Scientist: The starting design is a minibinder against a YolD-like family protein from Kroppenstedtia pulmonis.

Target: MNLDRFHLSHWKDLSFEERLKALQDLEHHYAKVQGRKPRNVESEKMPGLNYMGYYDPSQDIIKINEDHIKQDDFHYCCVETVIHEGRHAYQEE

Starting binder: QEYIFFLLLEGRGSRLSPAEQEKIENALARHGGEDADAAIAALRAGDIERLREAADRLSSEYPKFAPEDKFYVALLFRVVQDN

The two are predicted to dock like this:
């Protein structure tokens, strides 16, 4: 998988929807590598910047802090959340 | 290479390792200030409630951390959320 979109010099030039698409593609990549079902990746408004995200087993989706996606400097938080919560989704299978 | 943090995330266990904690503490020390000092003390004490309070106050300062430290500060936020 090409990871250039997650370098800050490229990430900062992406729109919100392009960032969300990149994070969705990342989940598809890890799902394929790990032999698991890929989950939809969505954003959610959360109470503060220290909130990362979660896996919602009732909807079978990964939720990422919307403010982390909107801000240029929180891309590591977004990446960590996708990888971490994808692992949780796998544990629920 | 730009993959190093992806490889680190792929290899992470469920708990904060001693090496990860050292990197987080170094990032906080480099940043400095009362909230960073409180977070270091809380990490060393294993005091999750004090750590959460400090991390909450530090979250708005995340853009100001050195580029090489931001990955480890993200791990700090993960620790706080999961405990």
């Amino acid at each position: 998988m090409n990871l250039d979109r997650f370098h800050l010099s490229h990430w900062k030039d992406l729109s919100f929807e392009e960032r969300l698409k990149a994070l969705q593609d990342l989940e598809h990549h890890y799902a394929k590598v790990q032999g698991r079902k890929p989950r939809n990746v969505e954003s959610e408004k959360m109470p503060g910047l220290n909130y990362m995200g979660y896996y919602d087993p009732s909807q079978d989706i990964i939720k990422i802090n919307e403010d982390h996606i909107k801000q240029d400097d929180f891309h590591y938080c977004c990446v960590e959340t996708v990888i971490h919560e994808g692992r949780h989704a796998y544990q629920e299978e | 290479q730009e993959y190093i943090f992806f490889l680190l995330l792929e290899g992470r266990g469920s708990r904060l390792s001693p090496a990860e904690q050292e990197k987080i503490e170094n990032a906080l020390a480099r940043h400095g200030g009362e909230d960073a000092d409180a977070a270091i003390a809380a990490l060393r004490a294993g005091d999750i409630e004090r750590l959460r309070e400090a991390a909450d106050r530090l979250s708005s300062e995340y853009p100001k951390f050195a580029p090489e430290d931001k990955f480890y500060v993200a791990l700090l936020f993960r620790v706080v959320q999961d405990n």

How does it sit?

Colleague: The structures are modeled rather than measured, so every effect on binding is a prediction. The binder's first helix lays F6 and L9 against a largely hydrophobic target patch that includes L26, V79 and I83. Its fourth helix meets target loops around N50 and F74. Its fifth runs past the target's Y76, C77 and M52, with R78 forming salt bridges to the target's E80 and E85.

Scientist: The first round is L9F, in the binder's first helix. Does it hurt or help binding?

Colleague: It is predicted to hurt. L9 packs against the target's V79, E80 and I83, and its backbone hydrogen bonds to R87. Phenylalanine keeps no stable contact, and binder F5 also leaves the target's Y76. The rigid ring may fit poorly where leucine sits. The starting design remains the baseline.

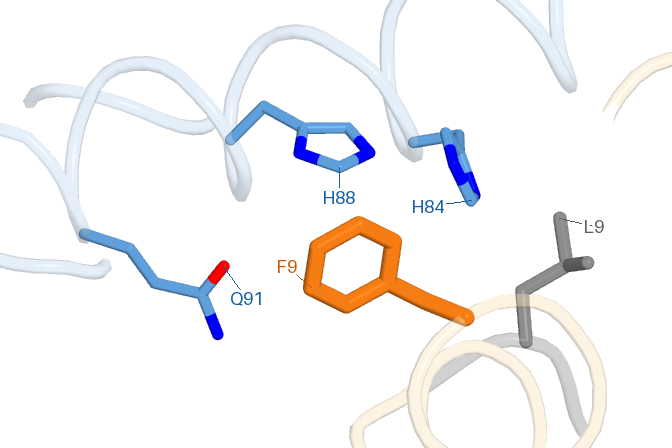
L9F near target H84, H88 and Q91, with the old binder laid onto the new pose, the old side chain gray, the new one orange and target residues blue. Dashes in these pictures mark polar contacts in a single prediction; the text counts only contacts that most of the models share.

Scientist: Is binding up, down or flat after R78K, in the fifth helix?

Colleague: Sharply down, by prediction. Besides its salt bridges, R78 hydrogen bonds to the target's H84 and lies against M52. With lysine, the binder has no reliable placement. The charge is the same, so arginine's broad guanidinium group, able to engage several partners at once, probably matters.

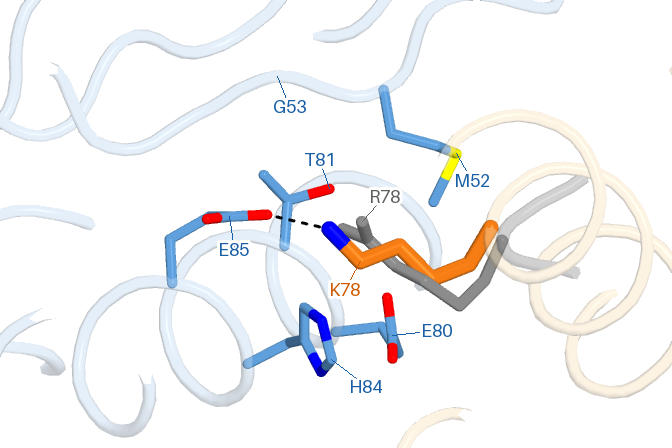
R78K with target M52, G53, E80, T81, H84 and E85.

Scientist: Does Q81Y, further along that helix, hold the target more tightly?

Colleague: Seemingly not; the predicted grip loosens greatly. Q81 rests on the target's M52 and hydrogen bonds to the backbone of M52 and G53. The tyrosine variant gives no trustworthy pose, perhaps because a bulky ring cannot reproduce the amide's bonding.

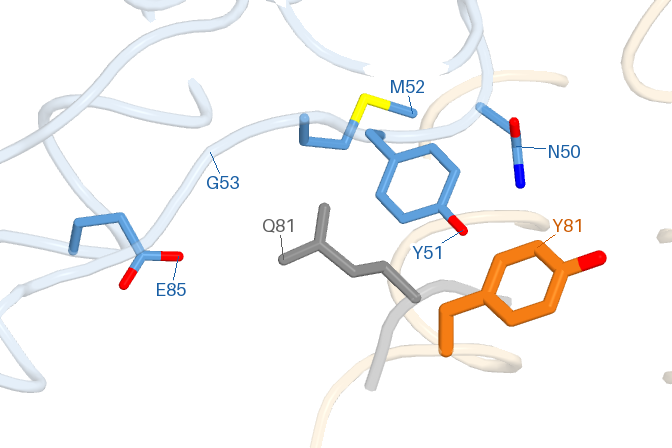
Q81Y with target N50, Y51, M52, G53 and E85.

Scientist: Does F5W, in the first helix, weaken or strengthen the grip?

Colleague: Neither, as modeled. F5 touches the target's Y76. Tryptophan adds H75 and V79, and binder F71 now meets Y76 too. There appears to be room for the larger ring but little reward, so the baseline keeps F5.

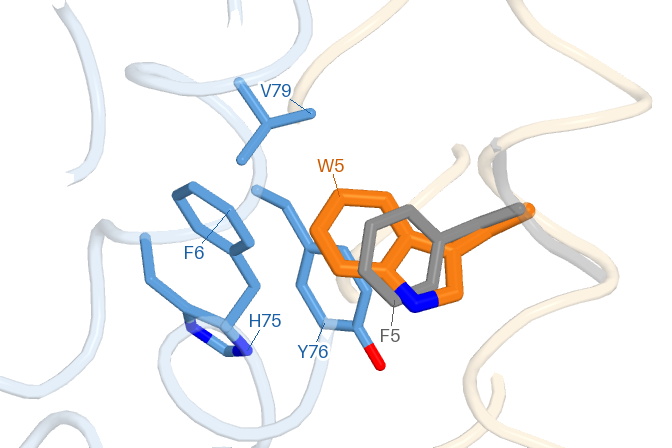
F5W with target F6, H75, Y76 and V79.

Scientist: Does P67E, in the fifth helix, strengthen the hold?

Colleague: Yes, predicted binding is stronger. Proline only grazes the target's Y76, whereas glutamate hydrogen bonds to it, and binder F6 gains contact with the target's I83. A longer side chain that accepts hydrogen bonds plausibly suits this spot, and removing proline may also ease the helix. P67E joins the baseline.

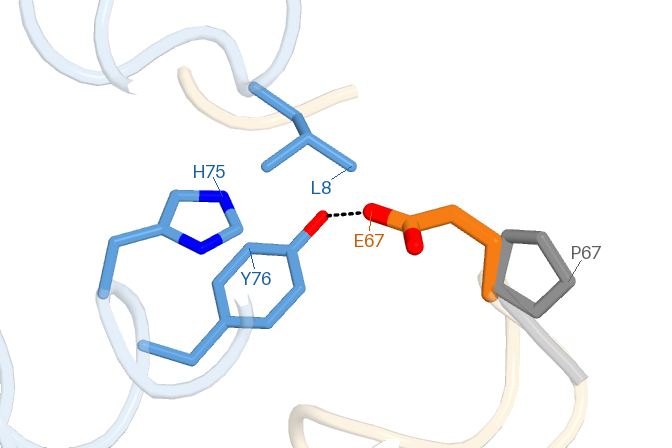
P67E with target L8, H75 and Y76.

Scientist: With E67 in place, does L9F hurt or help?

Colleague: It hurts badly in the prediction. This time the ring keeps leucine's packing on the target's V79, E80 and I83, but the backbone hydrogen bond to R87 is missing. Around the target's Y76, binder E2 and A74 lose contact while E67 and F71 gain packing. The ring may nudge the helix out of position, so L9 stays.

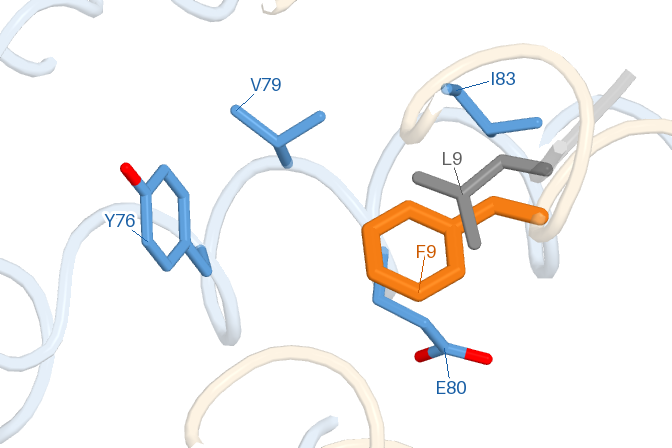
L9F with target Y76, V79, E80 and I83.

Scientist: Up, down or flat for F77N, in the fifth helix?

Colleague: Far down, as computed. F77 lies against the target's N50 and M52, and with asparagine the model finds no convincing arrangement. A small polar amide probably cannot replace the broad nonpolar face that covers the methionine.

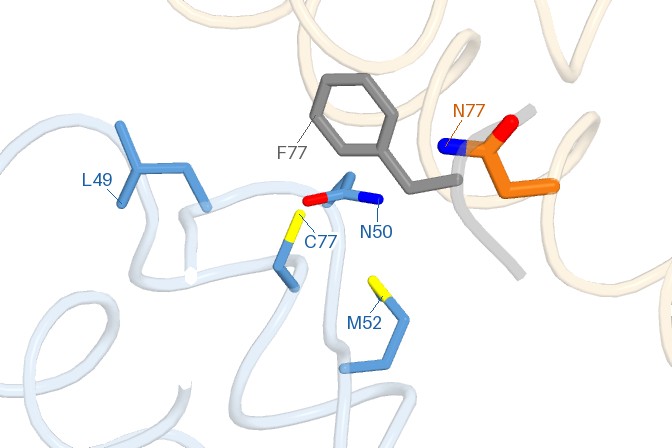
F77N with target L49, N50, M52 and C77.

Scientist: Does F6D, in the binder's first helix, give a tighter hold?

Colleague: Seemingly not; the modeled hold is much looser. Binder F6 nestles among the target's L3, F6, L26, V79 and I83, while aspartate merely brushes Y30. Binder F5 picks up the target's L3 and F6, but binder L9 loses V79. A short, charged side chain is likely a poor match for so greasy a pocket.

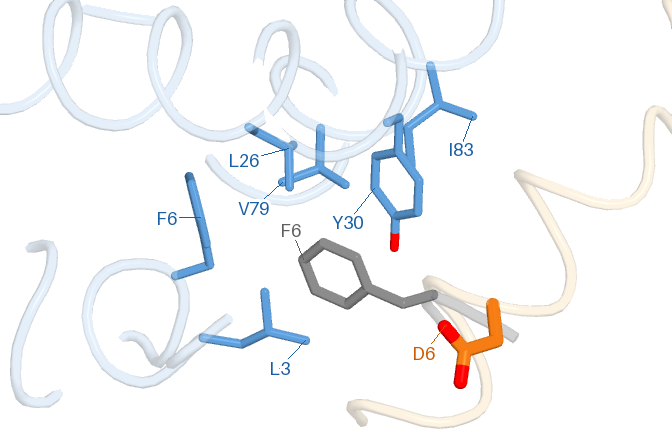
Binder F6D with target L3, F6, L26, Y30, V79 and I83.

Scientist: Does E2H, in the binder's opening loop, weaken or strengthen the grip?

Colleague: It is expected to weaken it. E2 touches the target's H7 and Y76 and hydrogen bonds to the L8 backbone. Histidine instead bonds to the backbone of target L3 and H7 and packs on F6 and H7. Binder F6 loses the target's I83, and binder A74 loses Y76, so the new bonds may come at the expense of packing elsewhere.

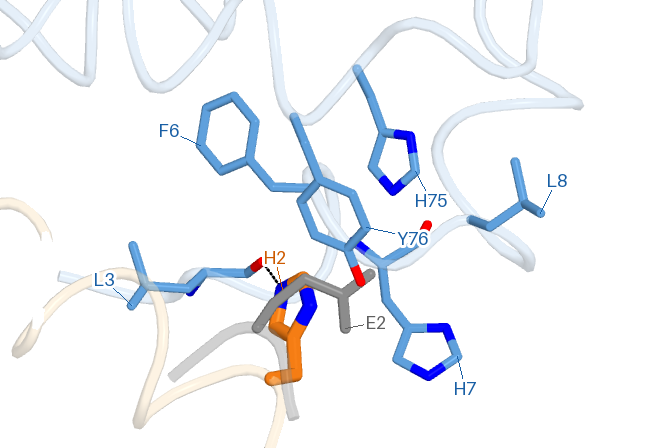
E2H with target L3, F6, H7, L8, H75 and Y76.

Scientist: Does A74D, in the fifth helix, strengthen binding?

Colleague: No, predicted binding gets much weaker. Alanine's methyl group sits against the target's Y76 and C77, and aspartate leaves the pose uncertain. The space probably accommodates neither extra bulk nor a buried charge.

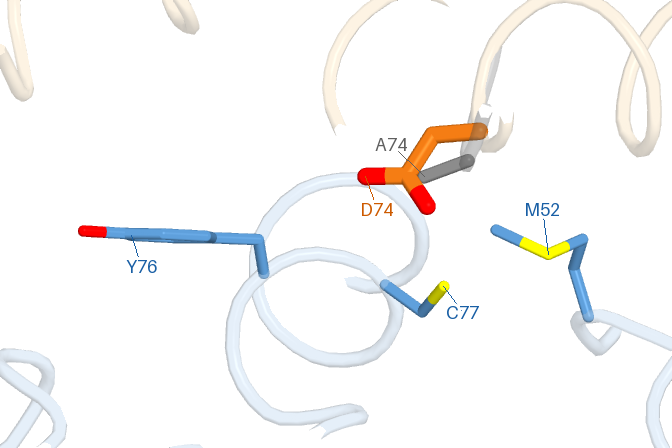
A74D with target M52, Y76 and C77.

Scientist: Does S59E, in the fourth helix, hurt or help?

Colleague: It hurts, according to the model. Serine touches the target's L49 and N50. Glutamate keeps both, bonds to their backbone and reaches G48, while binder D56 gains a hydrogen bond to N50. Those added contacts don't explain the loss, though taking a carboxylate out of water may cost more than they return.

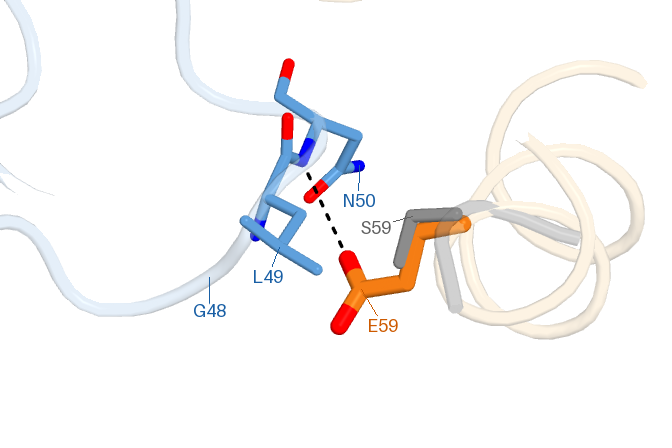
S59E with target G48, L49 and N50.

Scientist: Is binding up, down or flat with Y3V, in the first helix?

Colleague: Predicted to be steeply down. Both residues only skim the target's L3, so direct contact doesn't account for it. Elsewhere, binder F6, L9 and A74 lose the target's I83, R87 and Y76, respectively. Tyrosine may help position the helix, and branched valine is a poor helix former.

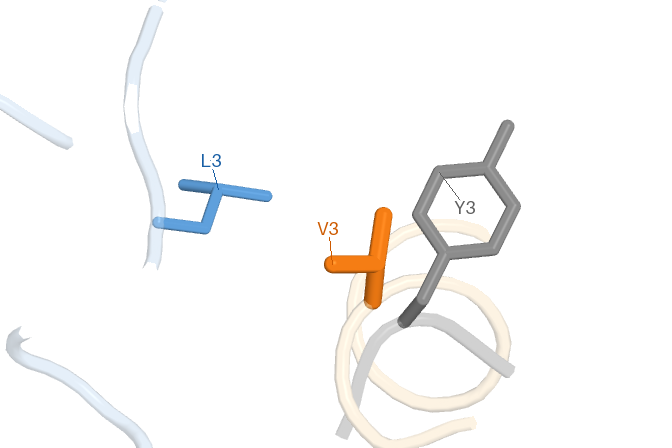
Y3V with target L3.

Scientist: Does Y62M, in the fourth helix, hold on more tightly?

Colleague: Seemingly yes, and the predicted gain is large. Tyrosine packs on the target's D73, F74 and C77, and methionine keeps only D73 and F74. Binder E67 now touches the target's L8 and bonds to its backbone, and binder K70 packs on D73, although binder E2, F6 and S59 give up some contact. The slimmer, flexible side chain may let the binder settle better. The baseline now carries P67E and Y62M.

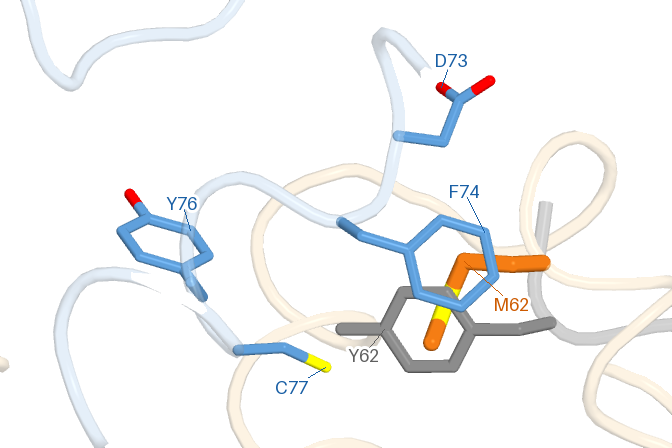
Y62M with target D73, F74, Y76 and C77.

Scientist: Does A74R, in the fifth helix, weaken or strengthen that baseline's grip?

Colleague: It weakens it severely in the model. With arginine replacing the methyl group against the target's Y76 and C77, no dependable pose emerges. Either charge now fares poorly here, which suggests a tight, nonpolar space.

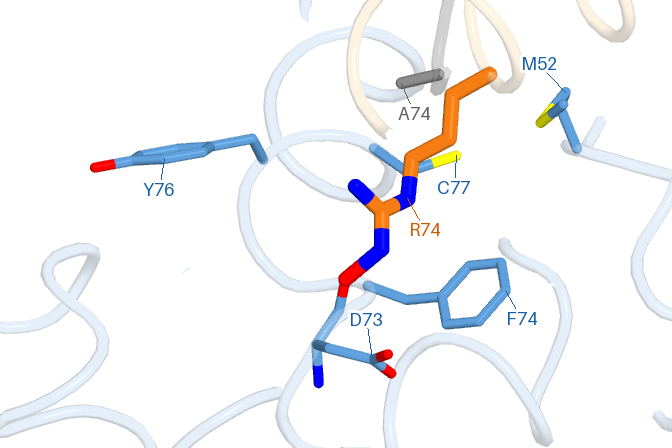
A74R with target M52, D73, F74, Y76 and C77.

Scientist: Does F5I, in the first helix, strengthen the hold?

Colleague: No, predicted binding stays roughly where it is. Isoleucine touches the target's Y76 as phenylalanine does, and binder E67 gains packing and a hydrogen bond there. Together with F5W, this suggests that various hydrophobic shapes will serve. F5 stays.

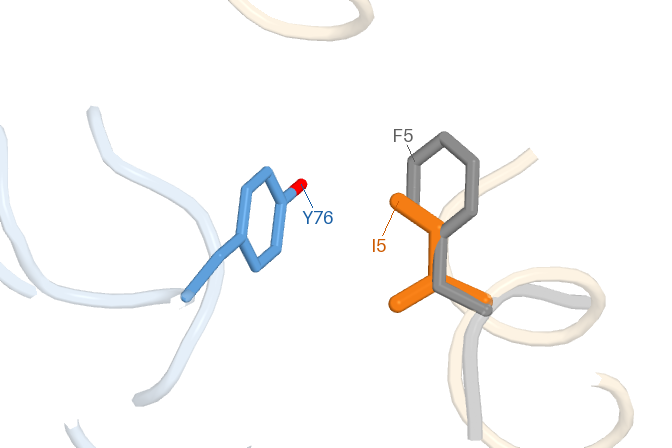
F5I with target Y76.

Scientist: Does E2M, in the opening loop, hurt or help?

Colleague: Neither, by prediction. In this baseline, E2 touches the target's H7 and lies near the like-charged D4. Methionine removes that pairing and packs on the target's L3, F6, H7 and Y76, while binder E67 trades its bond to the target's L8 backbone for one to H75. Gains and losses may cancel, and E2 is retained.

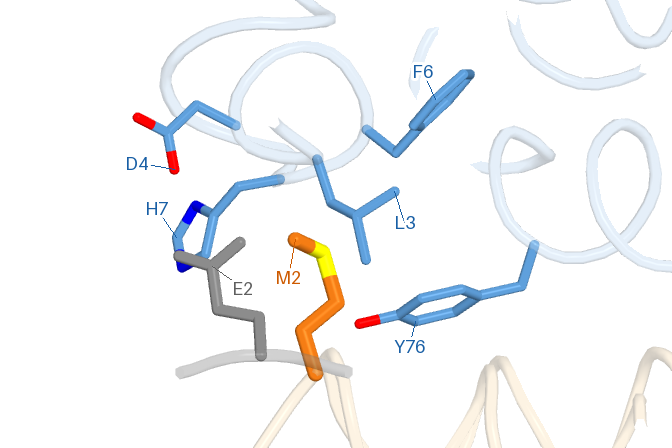
E2M with target L3, D4, F6, H7 and Y76.

Scientist: Up, down or flat after S59A, in the fourth helix?

Colleague: Flat, as computed. Serine and alanine both rest on the target's L49, so the hydroxyl seems dispensable. Given the glutamate result, a small, uncharged residue appears to suit this position. The baseline is unchanged.

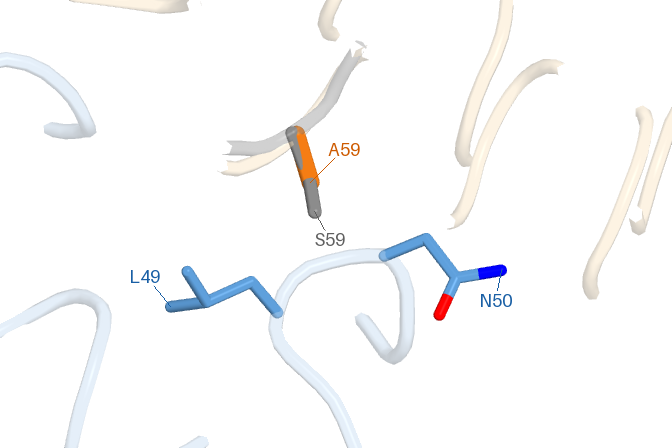
S59A with target L49 and N50.

Scientist: With E67 and M62 present, does R78K hold the target more tightly?

Colleague: Seemingly not; the predicted grip is far looser. Lysine touches the target's E80 and H84 but loses the salt bridges, the H84 hydrogen bond and the M52 contact. Binder F6 also leaves the target's L3, F6 and L26, with binder F5 partly taking its place. Arginine's network probably helps anchor the whole pose, and R78 stays.

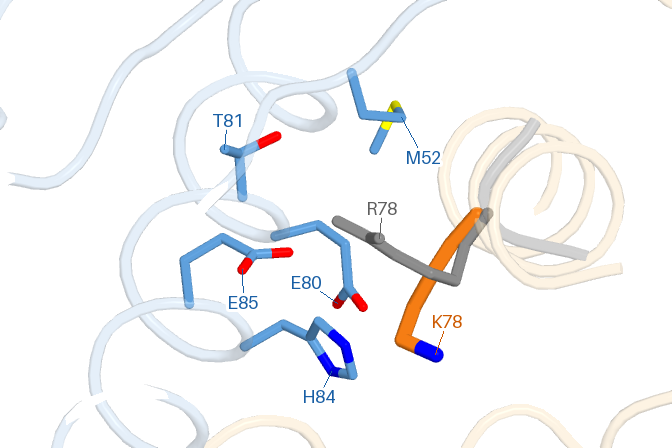
R78K with target M52, E80, T81, H84 and E85.

Scientist: Which design is best overall?

Colleague: The one carrying P67E and Y62M. It is predicted to bind far better than the start, and its interface is modeled with confidence.

Final binder: QEYIFFLLLEGRGSRLSPAEQEKIENALARHGGEDADAAIAALRAGDIERLREAADRLSSEMPKFAEEDKFYVALLFRVVQDN

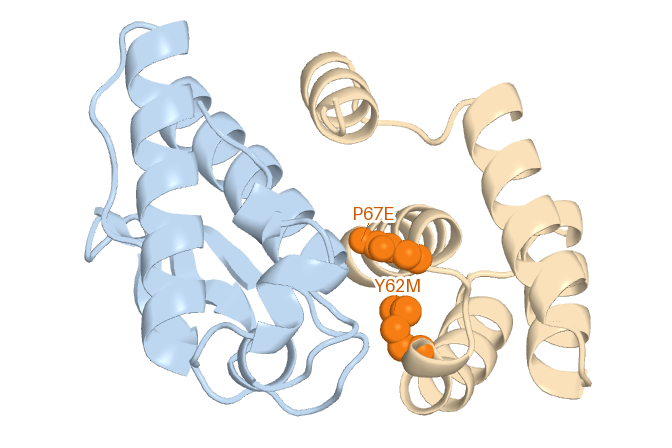
The whole final complex, with the target pale blue, the binder pale orange and the changed side chains, M62 and E67, as orange spheres.

Scientist: So what does this target want from a binder?

Colleague: The predictions favor a hydrophobic core with precise polar partners beside it. Binder F6 fills the pocket around the target's L26 and V79, L9 lies against V79 and I83, F77 covers M52, and tiny A74 fits against Y76 and C77. Binder R78 engages the target's E80, H84 and E85, and Q81 bonds to the backbone of M52 and G53. They also favor flexible methionine at binder position 62, beside the target's D73 and F74, and glutamate at 67, within reach of its L8, H75 and Y76.

On the binder, position 5 tolerates different hydrophobic residues, 59 takes serine or alanine, and 2 takes glutamate or methionine. Tyrosine is worth keeping at 3 despite its faint contact. The predictions argue against charge at 6 or 74, a small polar residue at 77, rings at 9 or 81, lysine at 78, histidine at 2 and glutamate at 59. Extra contacts alone are no assurance of better predicted binding.